Substitutions in a minibinder against an invasion associated locus B family protein

The target, from Rhodobacterales, was an invasion associated locus B family protein, or possibly one domain of it: MTKVAALVVATFISSAAYSQEQDSRWATNCISVGRDTPLQCSMNHRVSVQETGQVLFNVTVRVPLEAGQAPYLDIVGPLGFYLVDGLTMTVGTRPFAKLPIVRCDANGCYAGAVLSADQLNQLKQGDALKITFSPKAGHSGEIEVPLNGFTAAFRSINH

The starting design was a minibinder of 65 residues: SDFEFPSKEEFFKDPDQLEKLREQLEKYKGGEESFEFFKENLDKYTAEERYEVAKHIVEYLKATQ

Predicted structure:
């Protein structure tokens, strides 16, 4: 009988849910260092603590200038969480990525990867990117990044 | 441009691998911080994870210069 397995699923709700203030849109940014240089473009979404406005995660997608290079995902999270577990990400019920932290500095802790075609499609078609992290060892925290407007923003930077 | 990350076998059998990794990472912006992070957390990774994280760090730094 698999009835007990359903009850075990309910016990996973011990994770700390962080209160977050979200911008439901993706901001785009394009920079040129000179009048004849190609624009360098990225798009980002910031997840903030609702009470303080402090940015908790900044999620950036960047299109490389070099032709034929895939876009990449860069995530900056807060200082002080349990870094060895890294970040686990899903879109809907599908696994998206598990990324290690690669460094920290005064601005936060960094993770990232080149996006596969499947991952990019998940971001274009999904409703939210869920990021799971460990506030401290043995604990789980979770934020959601809305994907409303992702396709339009990505189209505007992918030239 | 010339650096290829070692195979898993080469990585595990080289007693100087940690120093070689440091030297490689220091060539990149952010590389010193990445090496310090990696070294500080070595005992928290499995052997397999040490290889995969080290390789990932190099790939990340290359992509974000």
């Amino acid at each position: 009988m698999t009835k007990v397995a359903a009850l075990v699923v309910a016990t996973f709700i011990s994770s700390a849910a962080y209160s977050q203030e979200q911008d439901s849109r993706w901001a785009t940014n394009c920079i040129s260092v000179g009048r004849d240089t190609p624009l360098q473009c990225s798009m980002n979404h910031r997840v903030s603590v609702q009470e303080t406005g402090q940015v908790l995660f900044n999620v950036t997608v960047r299109v490389p200038l070099e032709a034929g290079q895939a876009p990449y995902l860069d995530i900056v999270g807060p200082l002080g969480f349990y870094l060895v577990d890294g970040l686990t990400m899903t879109v809907g019920t599908r696994p998206f990525a598990k990324l290690p932290i690669v460094r920290c500095d005064a601005n936060g802790c960094y993770a990232g990867a080149v996006l596969s075609a499947d991952q990019l499609n998940q971001l274009k078609q999904g409703d939210a990117l869920k990021i799971t992290f460990s506030p401290k060892a043995g604990h789980s925290g979770e934020i959601e990044v809305p994907l409303n407007g992702f396709t339009a923003a990505f189209r505007s930077i992918n030239h | 441009s010339d650096f290829e990350f070692p195979s898993k076998e080469e990585f595990f059998k080289d007693p100087d691998q940690l120093e070689k990794l440091r030297e490689q990472l220091e060539k990149y912006k952010g590389g010193e911080e990445s090496f310090e992070f990696f070294k500080e957390n070595l005992d928290k990774y499995t052997a397999e994870e040490r290889y995969e994280v080290a390789k990932h760090i190099v790939e990340y730094l290359k992509a974000t210069q």

All structures and binding outcomes described here were computed, and none was measured.

The site on the target combined strand residues, including Y72, D74, V102 to C104 and A111 to V114, with loop residues Y82 to V84, P100 and I101. From the binder's third helix, S34 hydrogen-bonded to the backbone of target V102, and F37 lay against target L83 and I101. Binder N41, K44 and Y45 gathered around target V84. Along the binder's fourth helix, V53, H56, I57, Y60 and T64 covered the surface from target P100 to Y72. Each mutant was made from the running best, initially the starting design, and its substitutions were carried forward only if predicted binding improved.

With I57->F in the fourth helix, the modelled interaction lost strength against the running best. Isoleucine had rested on target V102, while phenylalanine also reached P100 and I101. The wider contact did not help, perhaps because a rigid ring fitted this space less well than a compact aliphatic side chain.

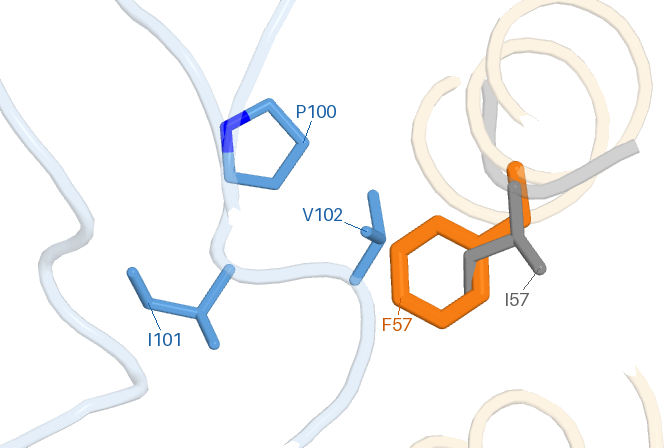
I57->F, with the old side chain in gray, the new one in orange, and target P100, I101 and V102 in blue. The close-ups each come from a single predicted structure, whose polar contacts are dashed; the text follows the consensus of the predictions, so the two can differ.

The pair S34->W and K44->I was a large predicted regression. Serine had bonded to the backbone of target V102 and lysine had leaned on V84, but the mutant could not be placed reliably on the target. Crowding by tryptophan was plausible, although this mutant did not separate the two substitutions.

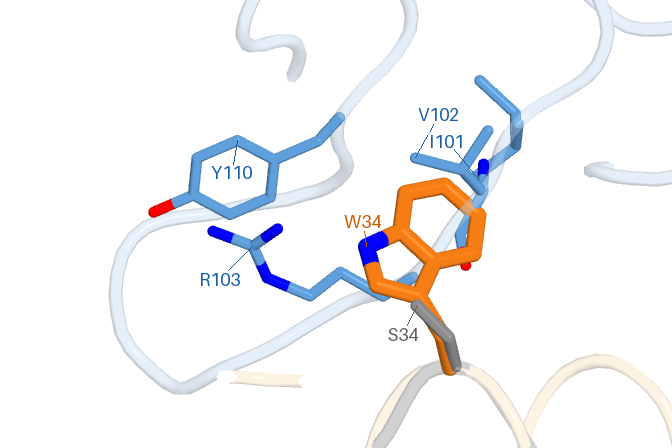
S34->W, laid onto the earlier design's pose, with target I101, V102, R103 and Y110.

Between the running best and the I57->W mutant, the better predicted binder was the running best, by a wide margin. Tryptophan kept the contact with target V102 and added both packing and a hydrogen bond to the backbone at I101. Those gains did not explain the loss, but the trend from isoleucine through phenylalanine to tryptophan suggested limited room.

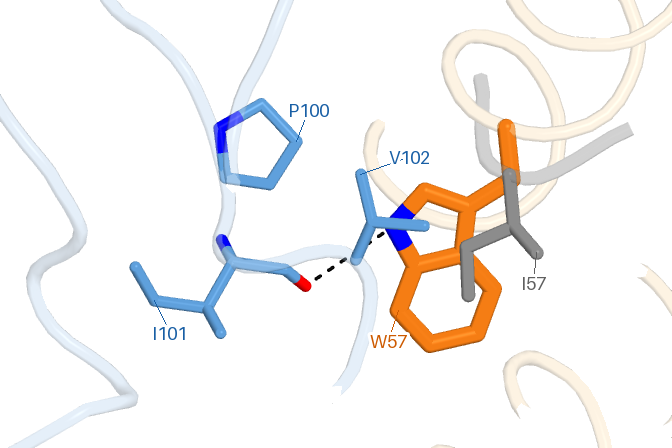
I57->W beside target P100, I101 and V102.

With H56->Y, the binder was predicted to hold the target much less tightly. Like histidine, tyrosine touched target P100 and bonded to the backbone of G112, but it traded packing against A113 for V102 and G112. One helical turn away, binder Y60 lost its hydrogen bond to target D74, so the larger ring may have disturbed its neighbor.

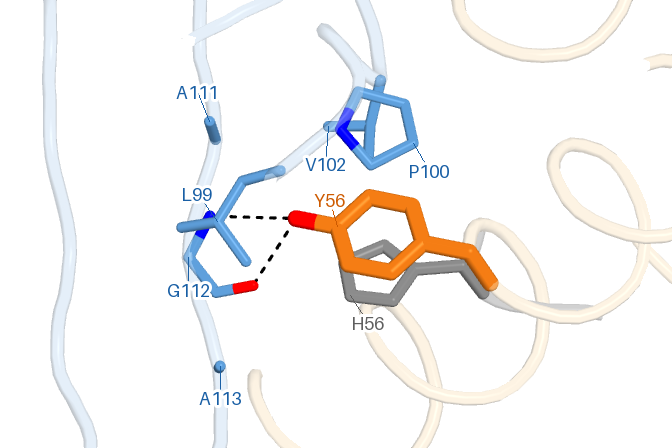
H56->Y among target P100, V102, G112 and A113.

The mutant combining V53->F and H56->Y was expected to bind far more weakly than the running best. Both original residues had touched target P100, and no trustworthy arrangement emerged for their replacements. Since H56->Y had been damaging alone, the effect of phenylalanine at 53 remained unknown.

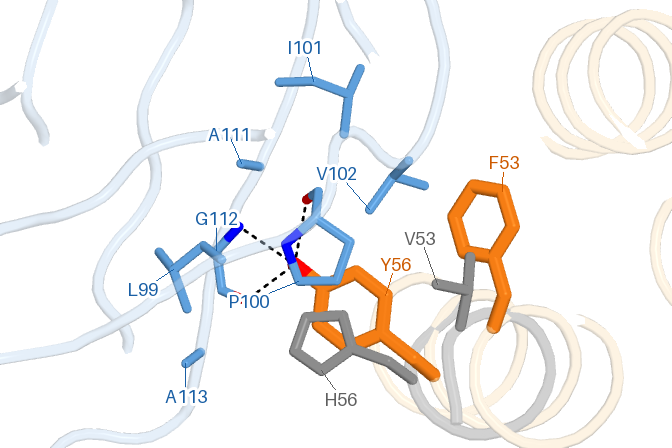
V53->F and H56->Y with target L99 to V102 and A111 to A113.

After Y60->P, the computed interaction lost a great deal of strength. Tyrosine had bonded to target D74 and covered V102, Y110, A111 and G112, whereas the mutant had no well-defined binding position. Proline lacks the aromatic ring, the hydroxyl and a backbone amide hydrogen, so it probably both stripped the contacts and disrupted the fourth helix.

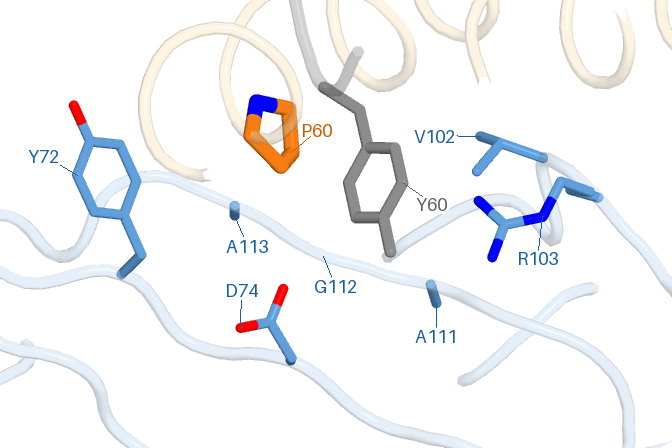
Y60->P near target Y72, D74, V102 and G112.

Together, S34->T and L61->N brought essentially no predicted change, and neither was kept. Threonine lay against target V102 without serine's hydrogen bond, and asparagine gave up leucine's marginal contact with target R103. Binder F37 gained contact with target V102 as binder Y60 lost it, and binder N41 left target V84. The small gains and losses may have cancelled.

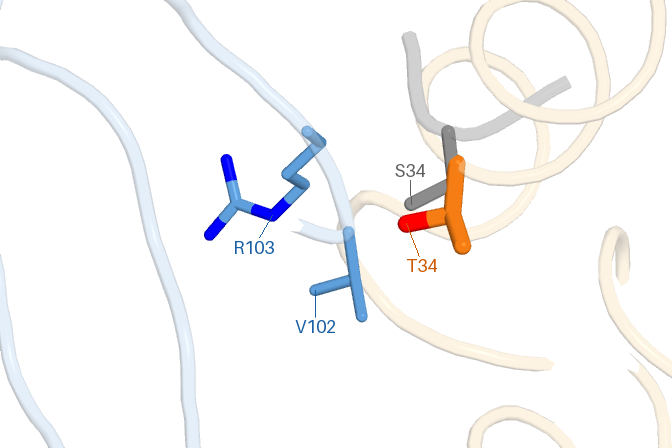
S34->T beside target V102 and R103.

Set against the mutant with E33->Y and Y60->H, the running best was by far the better modelled binder. Tyrosine at 33 settled on target R103, which glutamate had only grazed, and binder F37 reached target C104. Histidine at 60 bonded to target Y72 instead of D74 and retained V102, but no longer covered Y110 to G112. That shrinking footprint was a likely cause, though it was not isolated.

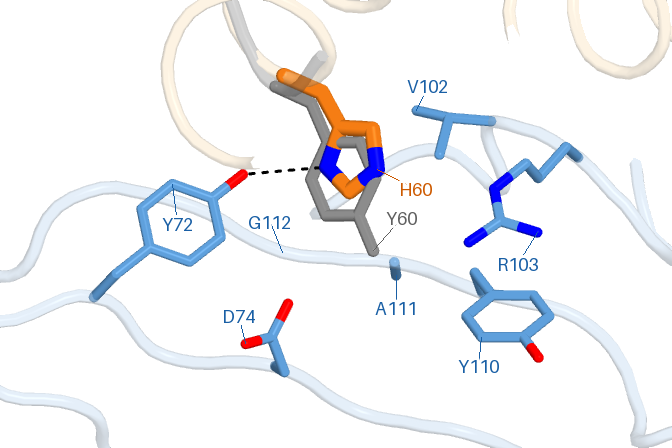
Y60->H with target Y72, D74, V102 and Y110 to G112.

With Y45->W, in the loop after the third helix, the binder appeared in the model to bind less tightly. Tryptophan stayed against target V84, as tyrosine had, and added a hydrogen bond to its backbone. The contacts did not account for the decline.

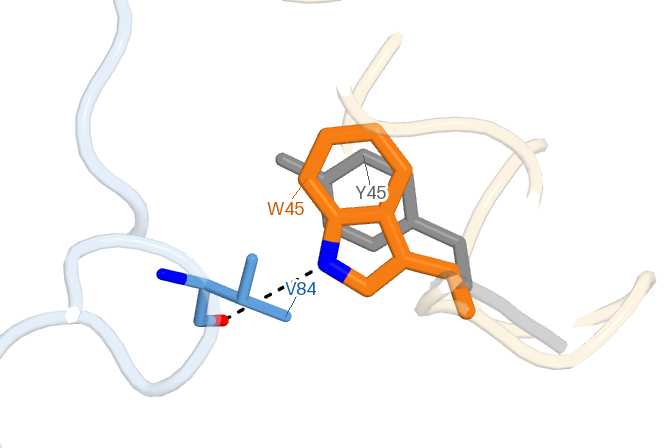
Y45->W next to target V84.

The mutant carrying Y45->R and Y60->A was expected to show weaker binding. Arginine only skimmed target V84, where tyrosine had packed, and alanine kept just V102 from the broad target patch under Y60, losing the bond to D74. New contacts from binder F37 to target C104 and from binder L61 to target V102 apparently did not make up for the two missing rings.

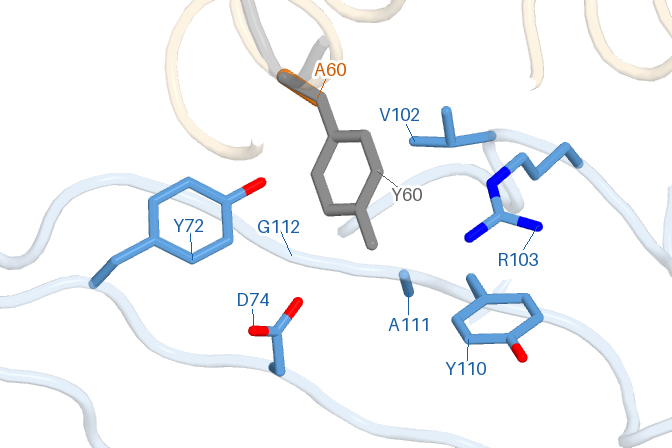
Y60->A with target D74, V102 and Y110 to G112.

The predicted interaction also weakened with S34->I. Isoleucine, having no hydroxyl, gave up the bond to the backbone of target V102 and lay against R103. Binder F37 gained target V102 and C104, but binder N41 lost target V84 and binder Y60 lost its bond to target D74. A bulkier, nonpolar side chain here seemed to shift how both helices sat.

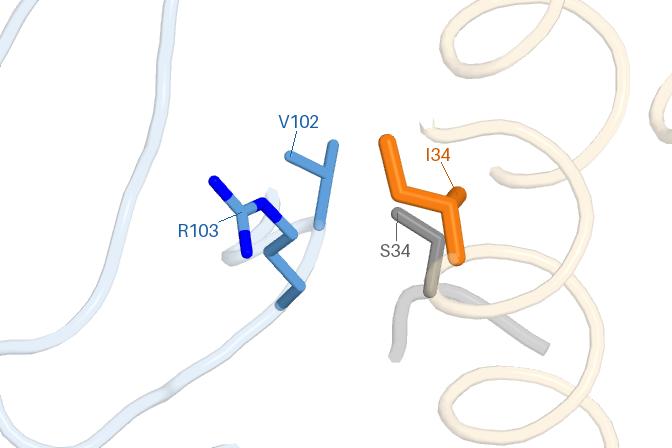
S34->I beside target V102 and R103.

The combination of S34->E and A63->W left computed binding about unchanged and was not retained. Glutamate exchanged serine's hydrogen bond for packing against target V102 and R103, and both it and binder E33 formed salt bridges with R103. Tryptophan reached target V114, whereas alanine had merely brushed Y72. Binder F37, N41 and Y60 changed as they had with S34->I, so the new charge pairs or the tryptophan contact may have offset the same losses.

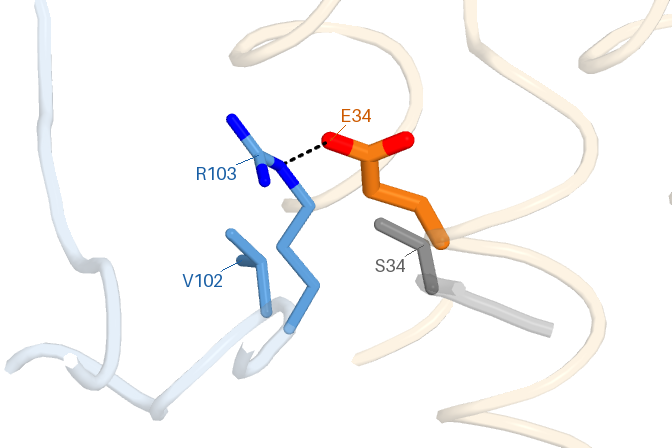
S34->E alongside target V102 and R103.

Of the running best and the E32->K mutant, the better predicted binder was the mutant, which became the new running best. Neither side chain at this third-helix position made lasting contact with the target, although binder F37 gained target C104. That contact had also appeared in weaker mutants, so it was an insufficient explanation. The charge reversal may have acted indirectly, through the helix or longer-range electrostatics.

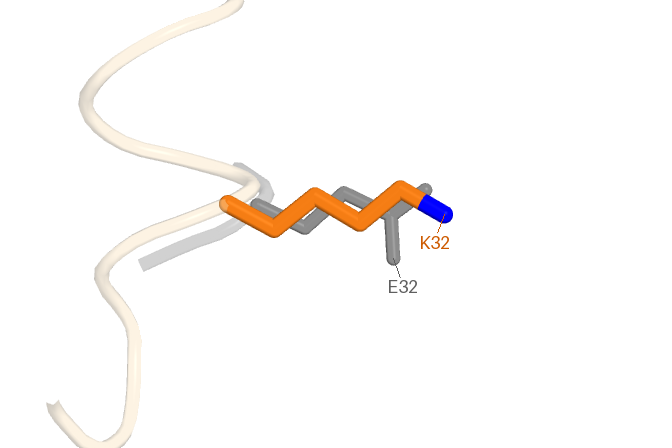
E32->K, with no target residue near enough to be drawn.

With E33->A and N41->E added to the K32 design, the binder was predicted to bind much less tightly. Binder E33 had been resting on target R103 and binder N41 on target V84, and the mutant yielded no dependable complex. Removing the first contact or placing a charge beside the nonpolar valine could each have contributed.

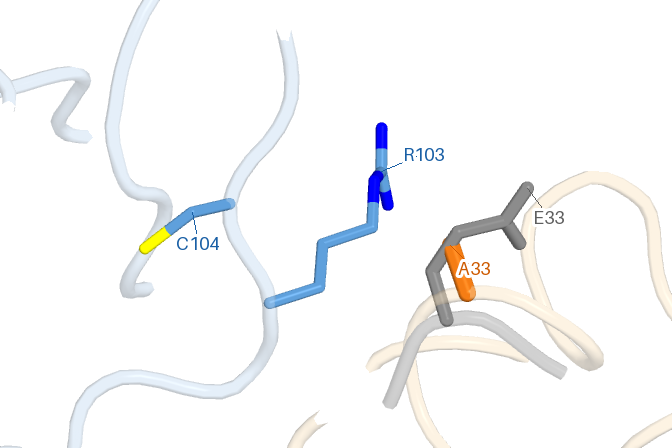
E33->A near target R103 and C104.

The S34->W substitution, now made singly, was expected to give far weaker binding than the running best. Where serine had bonded to the backbone of target V102, tryptophan again left the binding position unresolved. It was therefore sufficient for a large loss without K44->I, probably because it was too big to sit so close to the strand.

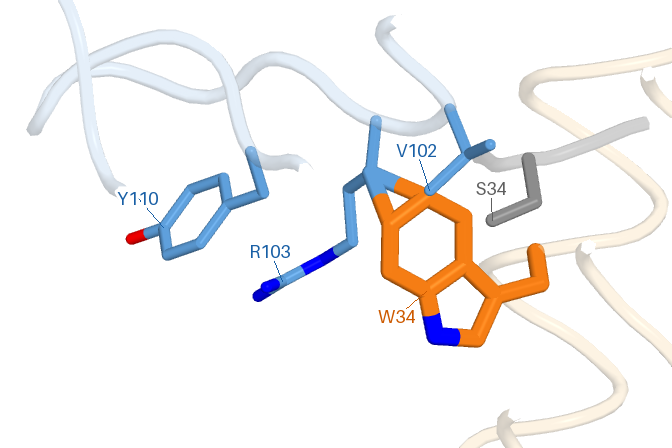
S34->W with target V102, R103 and Y110.

With E23->K and F37->Y, the modelled interaction gained strength, and both joined K32 in the running best. Position 23, in the second helix, had no persistent target contact before or after. Tyrosine at 37 kept phenylalanine's contacts with target I101, R103 and C104 but left L83, while binder K44 gained target Y82. Either a reseated ring or the distant charge reversal could have been responsible.

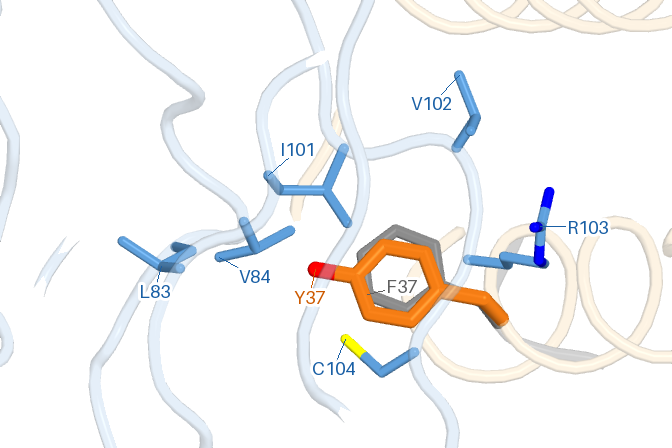
F37->Y among target L83, V84 and I101 to C104.

Pairing S34->L with N41->Y produced a large computed regression. The original residues had held the backbone of target V102 and the side of V84, and the mutant could not be positioned with any certainty. Leucine fitted the poor showing of bulky nonpolar residues at 34, but tyrosine at 41 may have shared the blame.

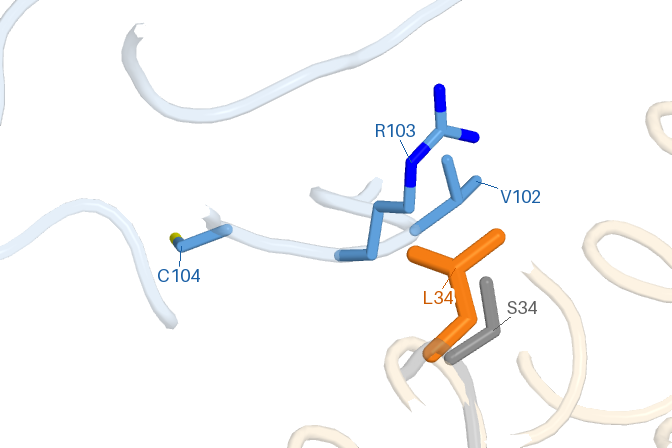
S34->L, laid onto the earlier design's pose, with target V102, R103 and C104.

Compared with the mutant bearing V53->I and A63->E, the running best was much the better predicted binder. Isoleucine touched target P100 just as valine had. Alanine had been at the fringe of target Y72 and V114, while glutamate lay against Y72 and made a backbone hydrogen bond with target R62. Binder K44 lost target Y82 and binder Y60 lost its bond to target D74, suggesting a wider shift that either substitution could have caused.

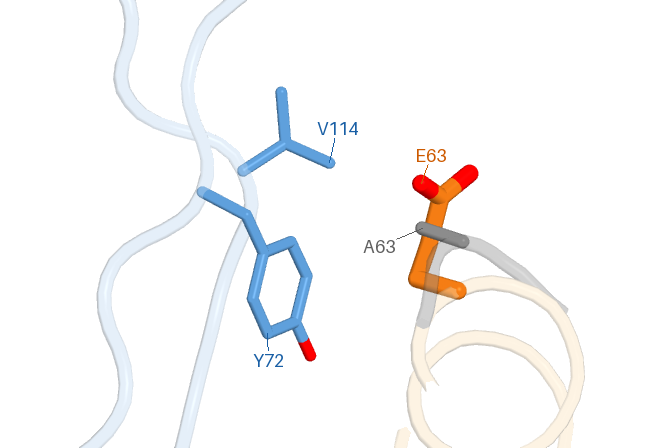
A63->E near target Y72 and V114.

With Y60->I and T64->L, the binder appeared in the model to hold the target far less tightly. Tyrosine had engaged target D74, V102 and G112, and threonine had met Y72, but no reliable complex was obtained for the mutant. The result agreed with the other replacements of Y60, although leucine's share was unknown.

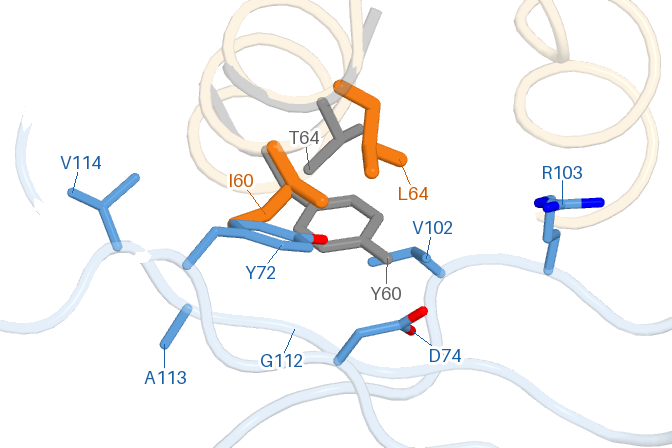
Y60->I and T64->L with target Y72, D74, V102 and G112 to V114.

The best design overall carried E23->K, E32->K and F37->Y. It was predicted to bind far better than the starting design, and its interface was modelled with confidence.

Its sequence was: SDFEFPSKEEFFKDPDQLEKLRKQLEKYKGGKESFEYFKENLDKYTAEERYEVAKHIVEYLKATQ

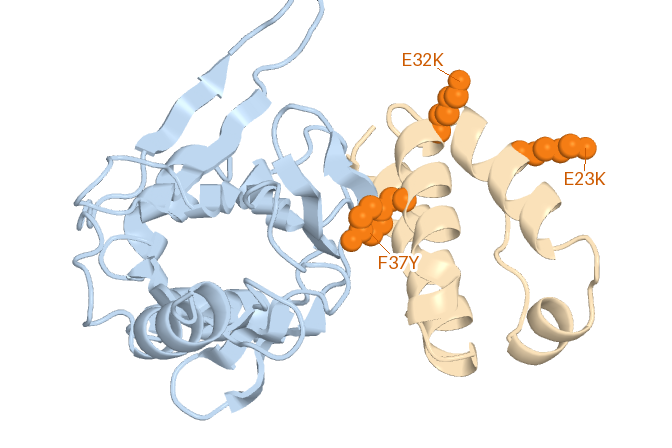
The final complex, with the target in pale blue, the binder in pale orange and the side chains that differ from the start as orange spheres.

For this target, the predictions favored two helices laid across the segment from P100 to C104. On the binder's fourth helix, they favored tyrosine at 60, with its ring on target V102 and G112 and a hydrogen bond to D74; every mutant lacking it fared worse, though only proline was tried alone. They preferred histidine to tyrosine at 56, against the backbone of target G112, and isoleucine to aromatic residues at 57, against target V102. Binder V53 and T64 completed that face at target P100 and Y72, but were never changed singly.

On the third helix, the predictions favored a polar residue at 34, with serine bonding to the backbone of target V102 and threonine or glutamate tolerated in paired substitutions. The best design also placed an aromatic ring at 37 against target I101, R103 and C104, kept binder E33 by target R103, and held binder N41, K44 and Y45 around target V84. Lysine was favored at 32, outside the contact surface, and lysine at 23 was favored in combination with tyrosine at 37. The changes to avoid were bulky nonpolar residues at 34, larger rings at 45 and 56, any of the tested rings at 57, and removal of Y60. Extra contacts from a bigger side chain were no assurance of stronger predicted binding.